The starting design is a 76-residue minibinder that rests its first and third helices against a nuclear transport factor 2 family protein from Chitinibacteraceae. Every structure and change in binding described here is a computational prediction, not an experimental observation.

Target sequence: MRLTSFVLPFLFTLGMLPALPAQAEISRSDAIAAYLQAWAEKSPAKRQQLLEKAVTEQVQFHDAFSTTRSRKEMDAMIVSTQAQFPGLRGEMVGRLREAGNAALFEWKLYGAEGQTLFFGVDAVSFADDGRLQRIEGFIDTRLQ

Starting design: MMKLLKALMKVVPAAAKKGETNEEAYQEAKKVKDEMAESEGWTEDEKRKAEHVLLIVKNLIPVFGKLAEKKRRAAQ

Co-folded model of the target and the binder:
């Protein structure tokens, strides 16, 4: 259901302004893809654009190494991880498994030589616009 | 726990470069973890989380060993 309606705009006077125009929505798959691409992106501007597309501003993230509570903190965590593992690149493995606004997916992170450095499962939840709002990573975990 | 990971990522690649065995590298990593736990006064919860980080790094030790061996062969 779309409703972009801006316009509606003028819609209404005095304290009855409509909700601001809807933000562009993203599919869950596209949000996850942008999120994983951000882990490989060294350009600060491009990485920050990927994260803005992928996650909400107040995204909550937890794994064995880090806890972050915002997109900015997540960006810094990614940069720190890239410094420890040059050439880091990630991908989703298998299919996304969904339940309501939550999902699970398996992932692998590769190093510069193509070797698997980390693998695990993320449990995530999505905001209404499709972006990730909560991510919990379980390193060394497989779905099978 | 990122501080611990950073410390271990100094020790483990260095051990591989020196030609240490996987077990020797693991024991050095464990020693670093134990020393940090004591010097920083970690709670039991922090110690438990650190054990998990150490096990993740243990899985990386053979990866760094192979990379170091490959680089030594390329330099011959």

At the binder's N-terminal end, Met1 and Leu5 lie against Phe65 in a target loop, and Met2 makes a backbone-to-backbone hydrogen bond with the same residue. Further along helix 1, Lys6 meets target Gln84 and Met9 meets target Phe85. Helix 3 runs from target Phe65 across the strand residues Leu117, Phe118 and Ile139 to a loop carrying Gln115 and Glu113. Each new design is built from, and compared with, the best so far, called the template.

The first replacement is Leu60Pro, in helix 3, where the leucine covers target Leu117 and Phe118. The prediction: a far worse binder. No reliable bound arrangement emerges. Proline cannot donate a backbone hydrogen bond, so it probably distorts the helix while also removing a nonpolar contact. The template stays.

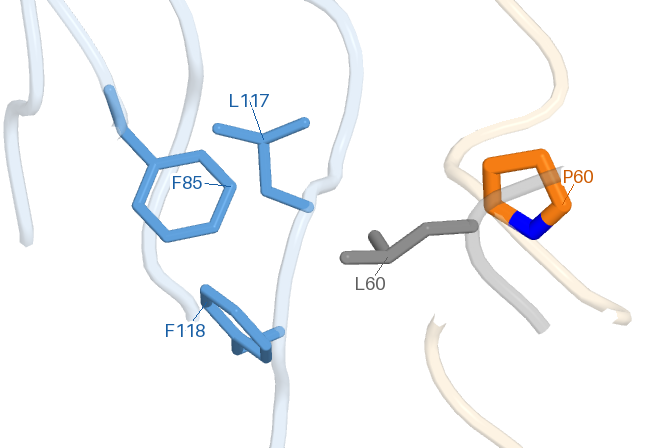
Leu60Pro laid onto the template's pose near target Phe85, Leu117 and Phe118, with the old side chain gray, the new one orange and target residues blue. These views use one predicted model apiece and draw its polar contacts as dashes; the text goes by what most predictions agree on, which may be fewer bonds.

The next design combines Leu5Ile, Val53Ala and Asn59Ile. Binder Leu5 and Val53 both touch target Phe65, and binder Asn59 hydrogen-bonds to target Asp140. This binder is predicted to stick far worse than the template, and its placement is uncertain. The replacements reshape two contacts with one aromatic ring and remove a polar partner for the aspartate. Any of these could be costly, and their shares cannot be separated.

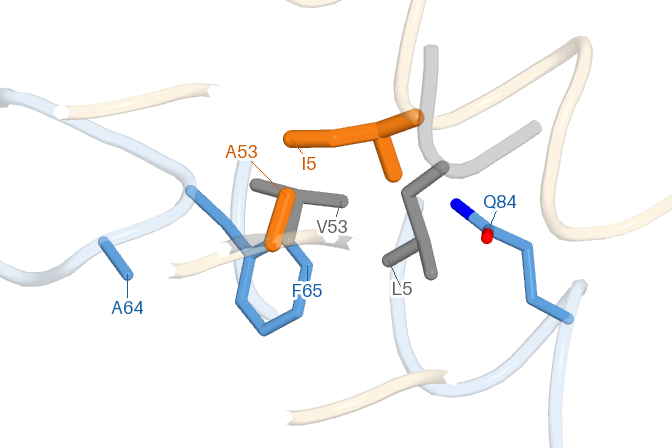
Leu5Ile and Val53Ala, with target Ala64, Phe65 and Gln84.

Consider Leu5Val alone, at the helix 1 position that leans on target Phe65. It hurts predicted binding. Valine still reaches the ring, but binder Met1 loses its contact with Phe65, Met2 its backbone hydrogen bond, and Met9 its contact with target Phe85. A shorter side chain, branched next to the backbone, seems to seat this end of the helix less well. Leucine stays.

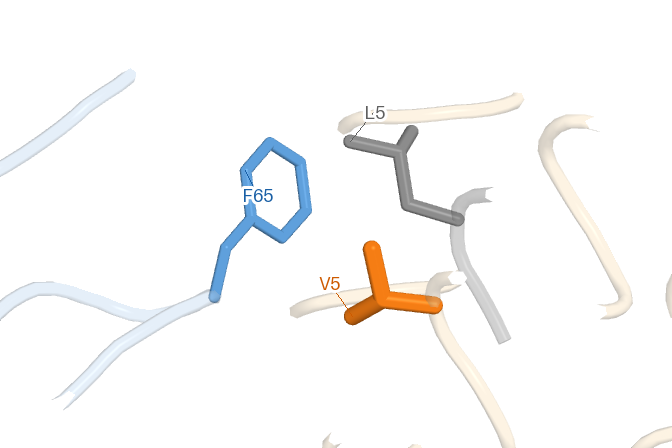
Leu5Val beside target Phe65.

Ile56Lys changes a helix 3 residue that touches three nonpolar target side chains, Phe65, Phe118 and Ile139. The computed result is a far worse binder, with no dependable docking. Lysine would bring a charge into a hydrophobic cluster, where it is likely to shed water without adequate compensation. Isoleucine is retained.

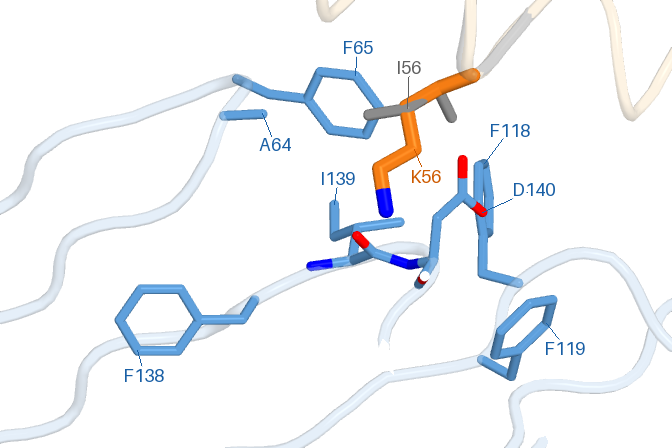
Ile56Lys laid onto the template's pose, among target Ala64, Phe65, Phe118, Phe119, Phe138, Ile139 and Asp140.

Leu5Thr returns to the leucine next to target Phe65. The binder bearing it is expected to hold the target less well than the template does. Threonine keeps a contact with the ring, but the Met1 contact and the Met2 backbone bond disappear. On helix 3, Asn59 trades its hydrogen bond to target Asp140 for contact with target Leu143. Threonine has much the same shape as valine, and the shared losses suggest that leucine's reach matters. The template is unchanged.

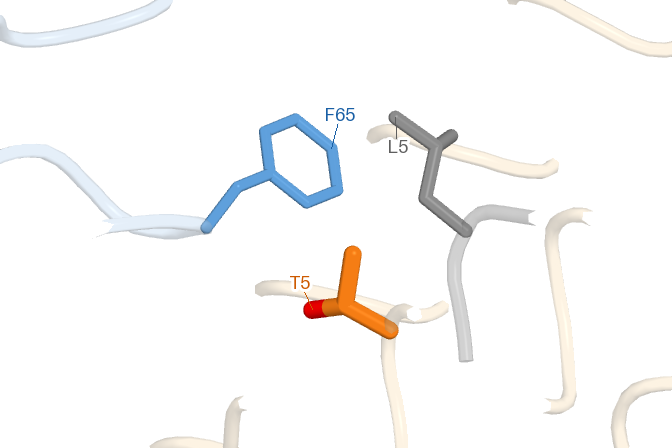
Leu5Thr beside target Phe65.

Now take Lys70Arg, far along helix 3, where the lysine forms a salt bridge with target Glu113. It leaves predicted binding about where it was. Arginine keeps the positive charge but only grazes the glutamate. Losing the bridge at so little cost suggests that this peripheral pair contributes little. Lysine stays.

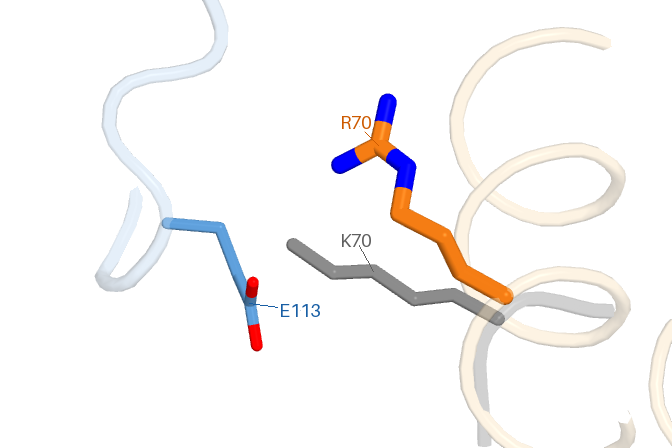
Lys70Arg with target Glu113.

Val53Phe puts an aromatic ring on helix 3 where valine touches target Phe65. The modelled outcome: a far worse binder. The design has no trustworthy position on the target. Two phenylalanines can pair well given room, but the space here probably fits only a compact side chain. Valine is kept.

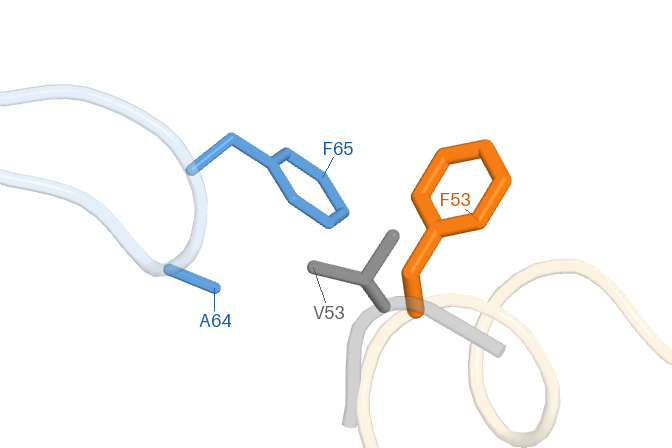
Val53Phe with target Ala64 and Phe65.

Lys6Ala shortens the helix 1 side chain that lies against target Gln84. This binder is predicted to stick better than the template. Alanine hardly reaches Gln84, so the gain does not come from a new contact of its own. It favors helix formation and may let the helix settle more comfortably. In this design binder Leu5 and Leu60 also reach target Phe85, and Met1 makes a backbone hydrogen bond to target Phe65. It becomes the template.

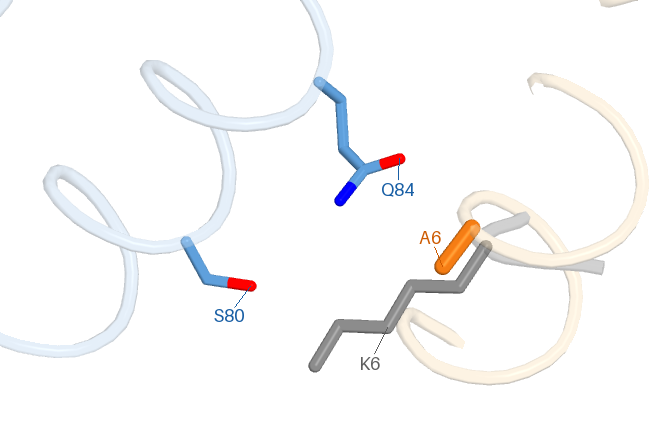
Lys6Ala with target Ser80 and Gln84.

Next comes Leu5His, at a leucine that now touches both Phe65 and Phe85 of the target. It badly hurts predicted binding, and the complex cannot be modelled with confidence. Histidine's rigid, polar ring is probably a poor match in both shape and chemistry for a site beside two phenylalanines. The template stays.

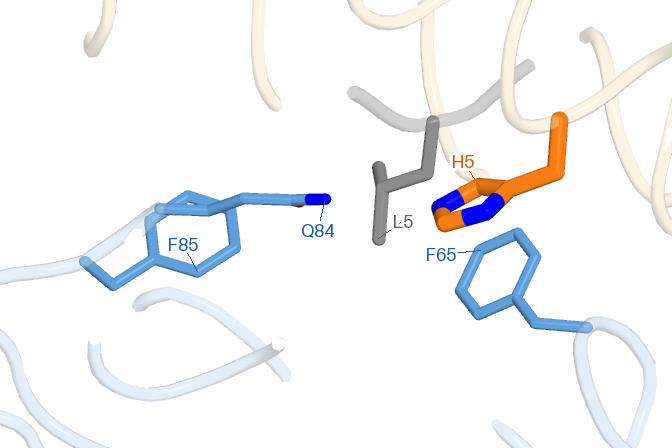
Leu5His with target Phe65, Gln84 and Phe85.

Leu5Gln offers a flexible amide in place of the same leucine and its two aromatic contacts. The prediction: a far worse binder. Glutamine touches target Phe65 and hydrogen-bonds to target Gln84, but no longer meets Phe85. The new bond evidently does not repay the lost nonpolar packing. Together with valine, threonine and histidine, this suggests that the position needs both leucine's shape and its hydrophobicity, and Leu5 remains.

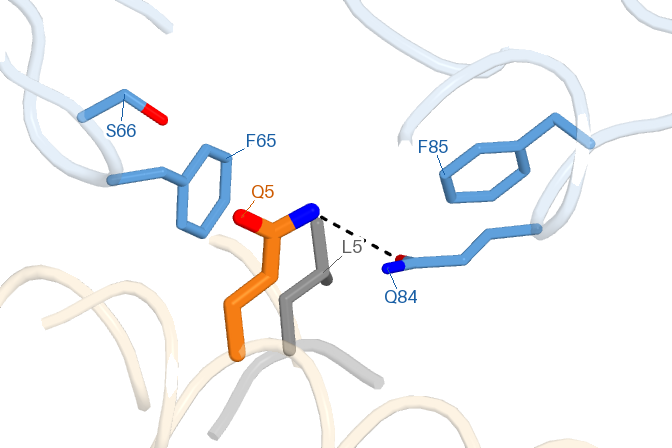
Leu5Gln with target Phe65, Ser66, Gln84 and Phe85.

Met1His, Val53Ala and Val63Ala are made together. Binder Met1 touches target Phe65 and bonds to its backbone, Val53 touches the same residue, and Val63 rests on target Gln115. The resulting binder is computed to stick far worse than the template, with no well-defined binding mode. All three replacements take away nonpolar surface, which may explain the loss. Val53Ala has now appeared in two much weaker designs, but never alone, so it cannot be singled out. None of the three is kept.

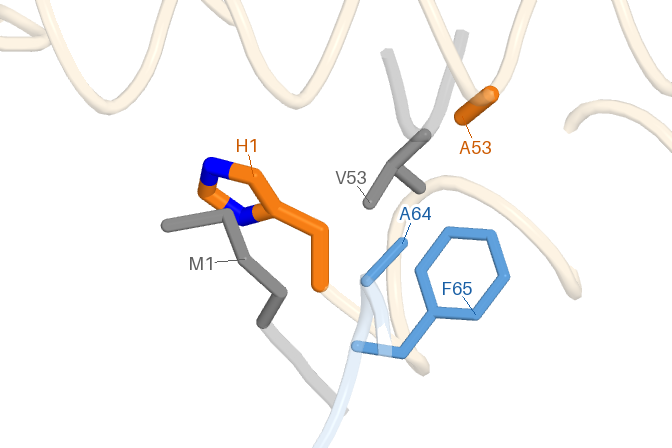
Met1His and Val53Ala, with target Ala64 and Phe65.

Consider Ala6Thr, Met9Leu and Leu60Val as a set. In the template, Ala6 just brushes target Gln84, Met9 touches target Phe85, and Leu60 spans target Phe85, Leu117 and Phe118. The set greatly weakens predicted binding. Thr6 gains a hydrogen bond to Gln84 and Leu9 still meets Phe85. Val60 keeps Leu117 and Phe118 but falls short of Phe85, and binder Met1 loses its backbone bond. Thinner packing may be responsible, as may two new β-branched residues in helices. The template stands.

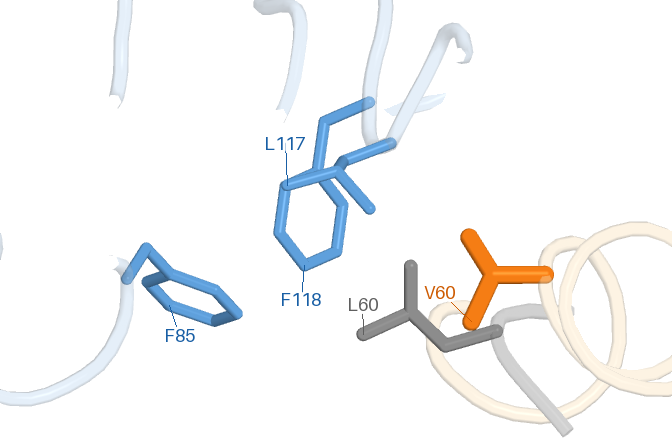
Leu60Val with target Phe85, Leu117 and Phe118.

Pro13Arg changes a helix 1 residue that has no lasting contact with the target. The computed result: a better binder. Arginine reaches out to hydrogen-bond with the backbone of target Gln84. Elsewhere, binder Met2 gains contacts with target Phe65 and Ser80, and binder Phe64 with target Phe85. A long hydrogen-bond donor suits an available backbone carbonyl, and removing proline may also steady the helix. This design becomes the template.

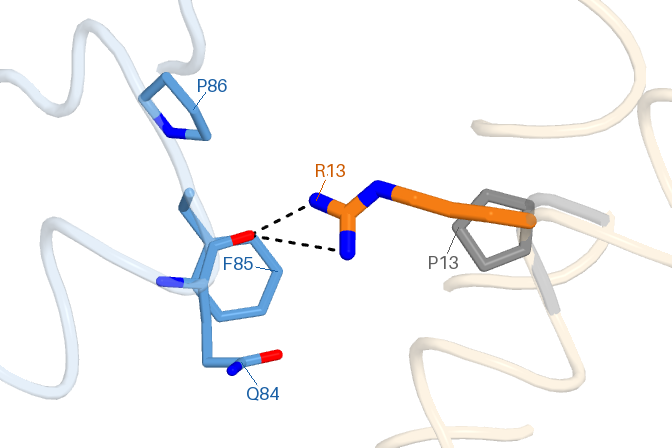
Pro13Arg with target Gln84, Phe85 and Pro86.

Glu20Met falls in a binder loop, where the glutamate makes no persistent contact with the target. The binder bearing it is expected to stick about as well as the template. Methionine makes no stable contact either, as fits a position away from the interface. The template keeps its glutamate.

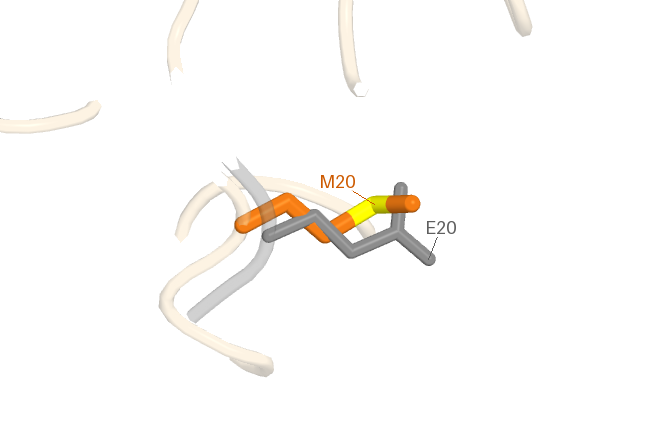
Glu20Met, with no target residue close enough to be drawn.

Now take Met2Phe, Glu20Met and Phe64Tyr together. Binder Met2 bonds to the backbone of target Phe65 and touches Phe65 and Ser80. Glu20 is away from the target, and binder Phe64, on helix 3, meets target Phe85 and Leu117. The combination helps predicted binding. Phe2 preserves the backbone bond and lies along Ser80, Thr81 and Gln84 of a target helix. Tyr64 keeps only Leu117, and Met20 remains out of contact. Since Glu20Met alone made little difference, the gain probably comes from the other two. The broad ring at position 2 is a plausible source, but it is not tested separately from Tyr64. All three replacements enter the template.

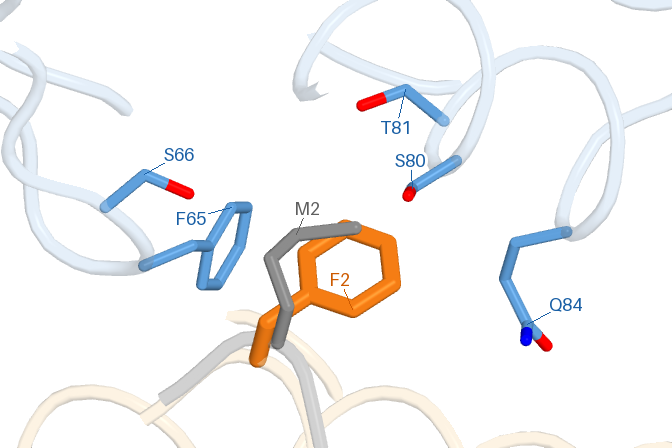
Met2Phe with target Phe65, Ser66, Ser80, Thr81 and Gln84.

Another design combines Ala6Leu, Arg13Tyr and Tyr64Phe. In this template, Ala6 scarcely touches target Gln84, Arg13 hydrogen-bonds to both the backbone and side chain of that glutamine, and Tyr64 rests on target Leu117. The prediction: a far worse binder. Leu6 now lies against Gln84, but neither Tyr13 nor Phe64 holds a contact, and binder Leu5 loses target Phe85. The missing arginine bonds and renewed bulk at position 6 would both fit the earlier single replacements, though neither is isolated here. The template stays.

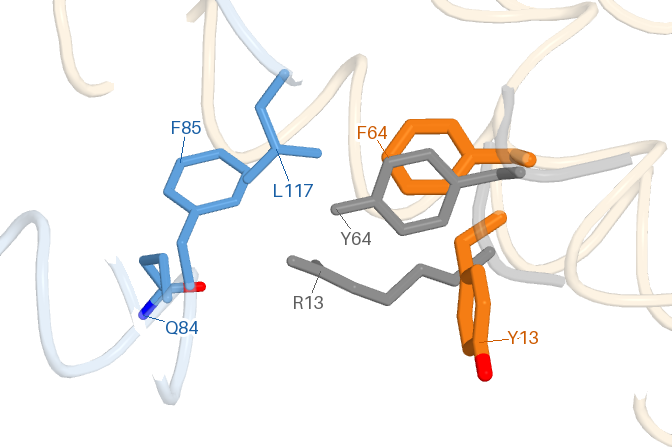
Arg13Tyr and Tyr64Phe, with target Gln84, Phe85 and Leu117.

The best design overall therefore carries Met2Phe, Lys6Ala, Pro13Arg, Glu20Met and Phe64Tyr. It is predicted to bind far better than the starting design, and its interface is modelled with confidence.

Final design: MFKLLAALMKVVRAAAKKGMTNEEAYQEAKKVKDEMAESEGWTEDEKRKAEHVLLIVKNLIPVYGKLAEKKRRAAQ

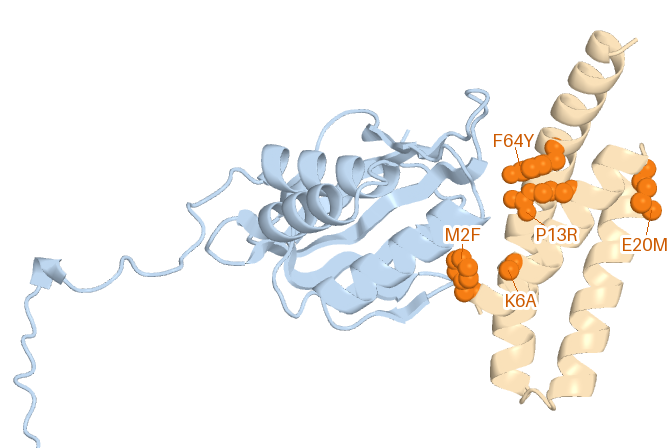
The whole final complex, with the target pale blue, the binder pale orange and the side chains that differ from the start as orange spheres.

The predictions favor a binder that closely fits the target's nonpolar patch of Phe65, Phe85, Leu117, Phe118 and Ile139. On the binder, that means leucine at 5, a compact valine at 53, isoleucine at 56 and leucine at 60, with Met9 against target Phe85 and backbone hydrogen bonds from positions 1 and 2 to target Phe65. Near target Gln84, they favor a small residue at binder position 6 and arginine at 13. Phenylalanine at 2 and tyrosine at 64 are supported only in combination. Binder Asn59, Val63 and Leu67 complete the interface at target Asp140, Gln115 and Glu113, though their individual worth is untested, and positions 20 and 70 tolerate the replacements tried. The predictions argue against short or polar side chains at 5, a bulky ring at 53, a charge at 56 and proline at 60, and against giving up nonpolar packing for a new hydrogen bond.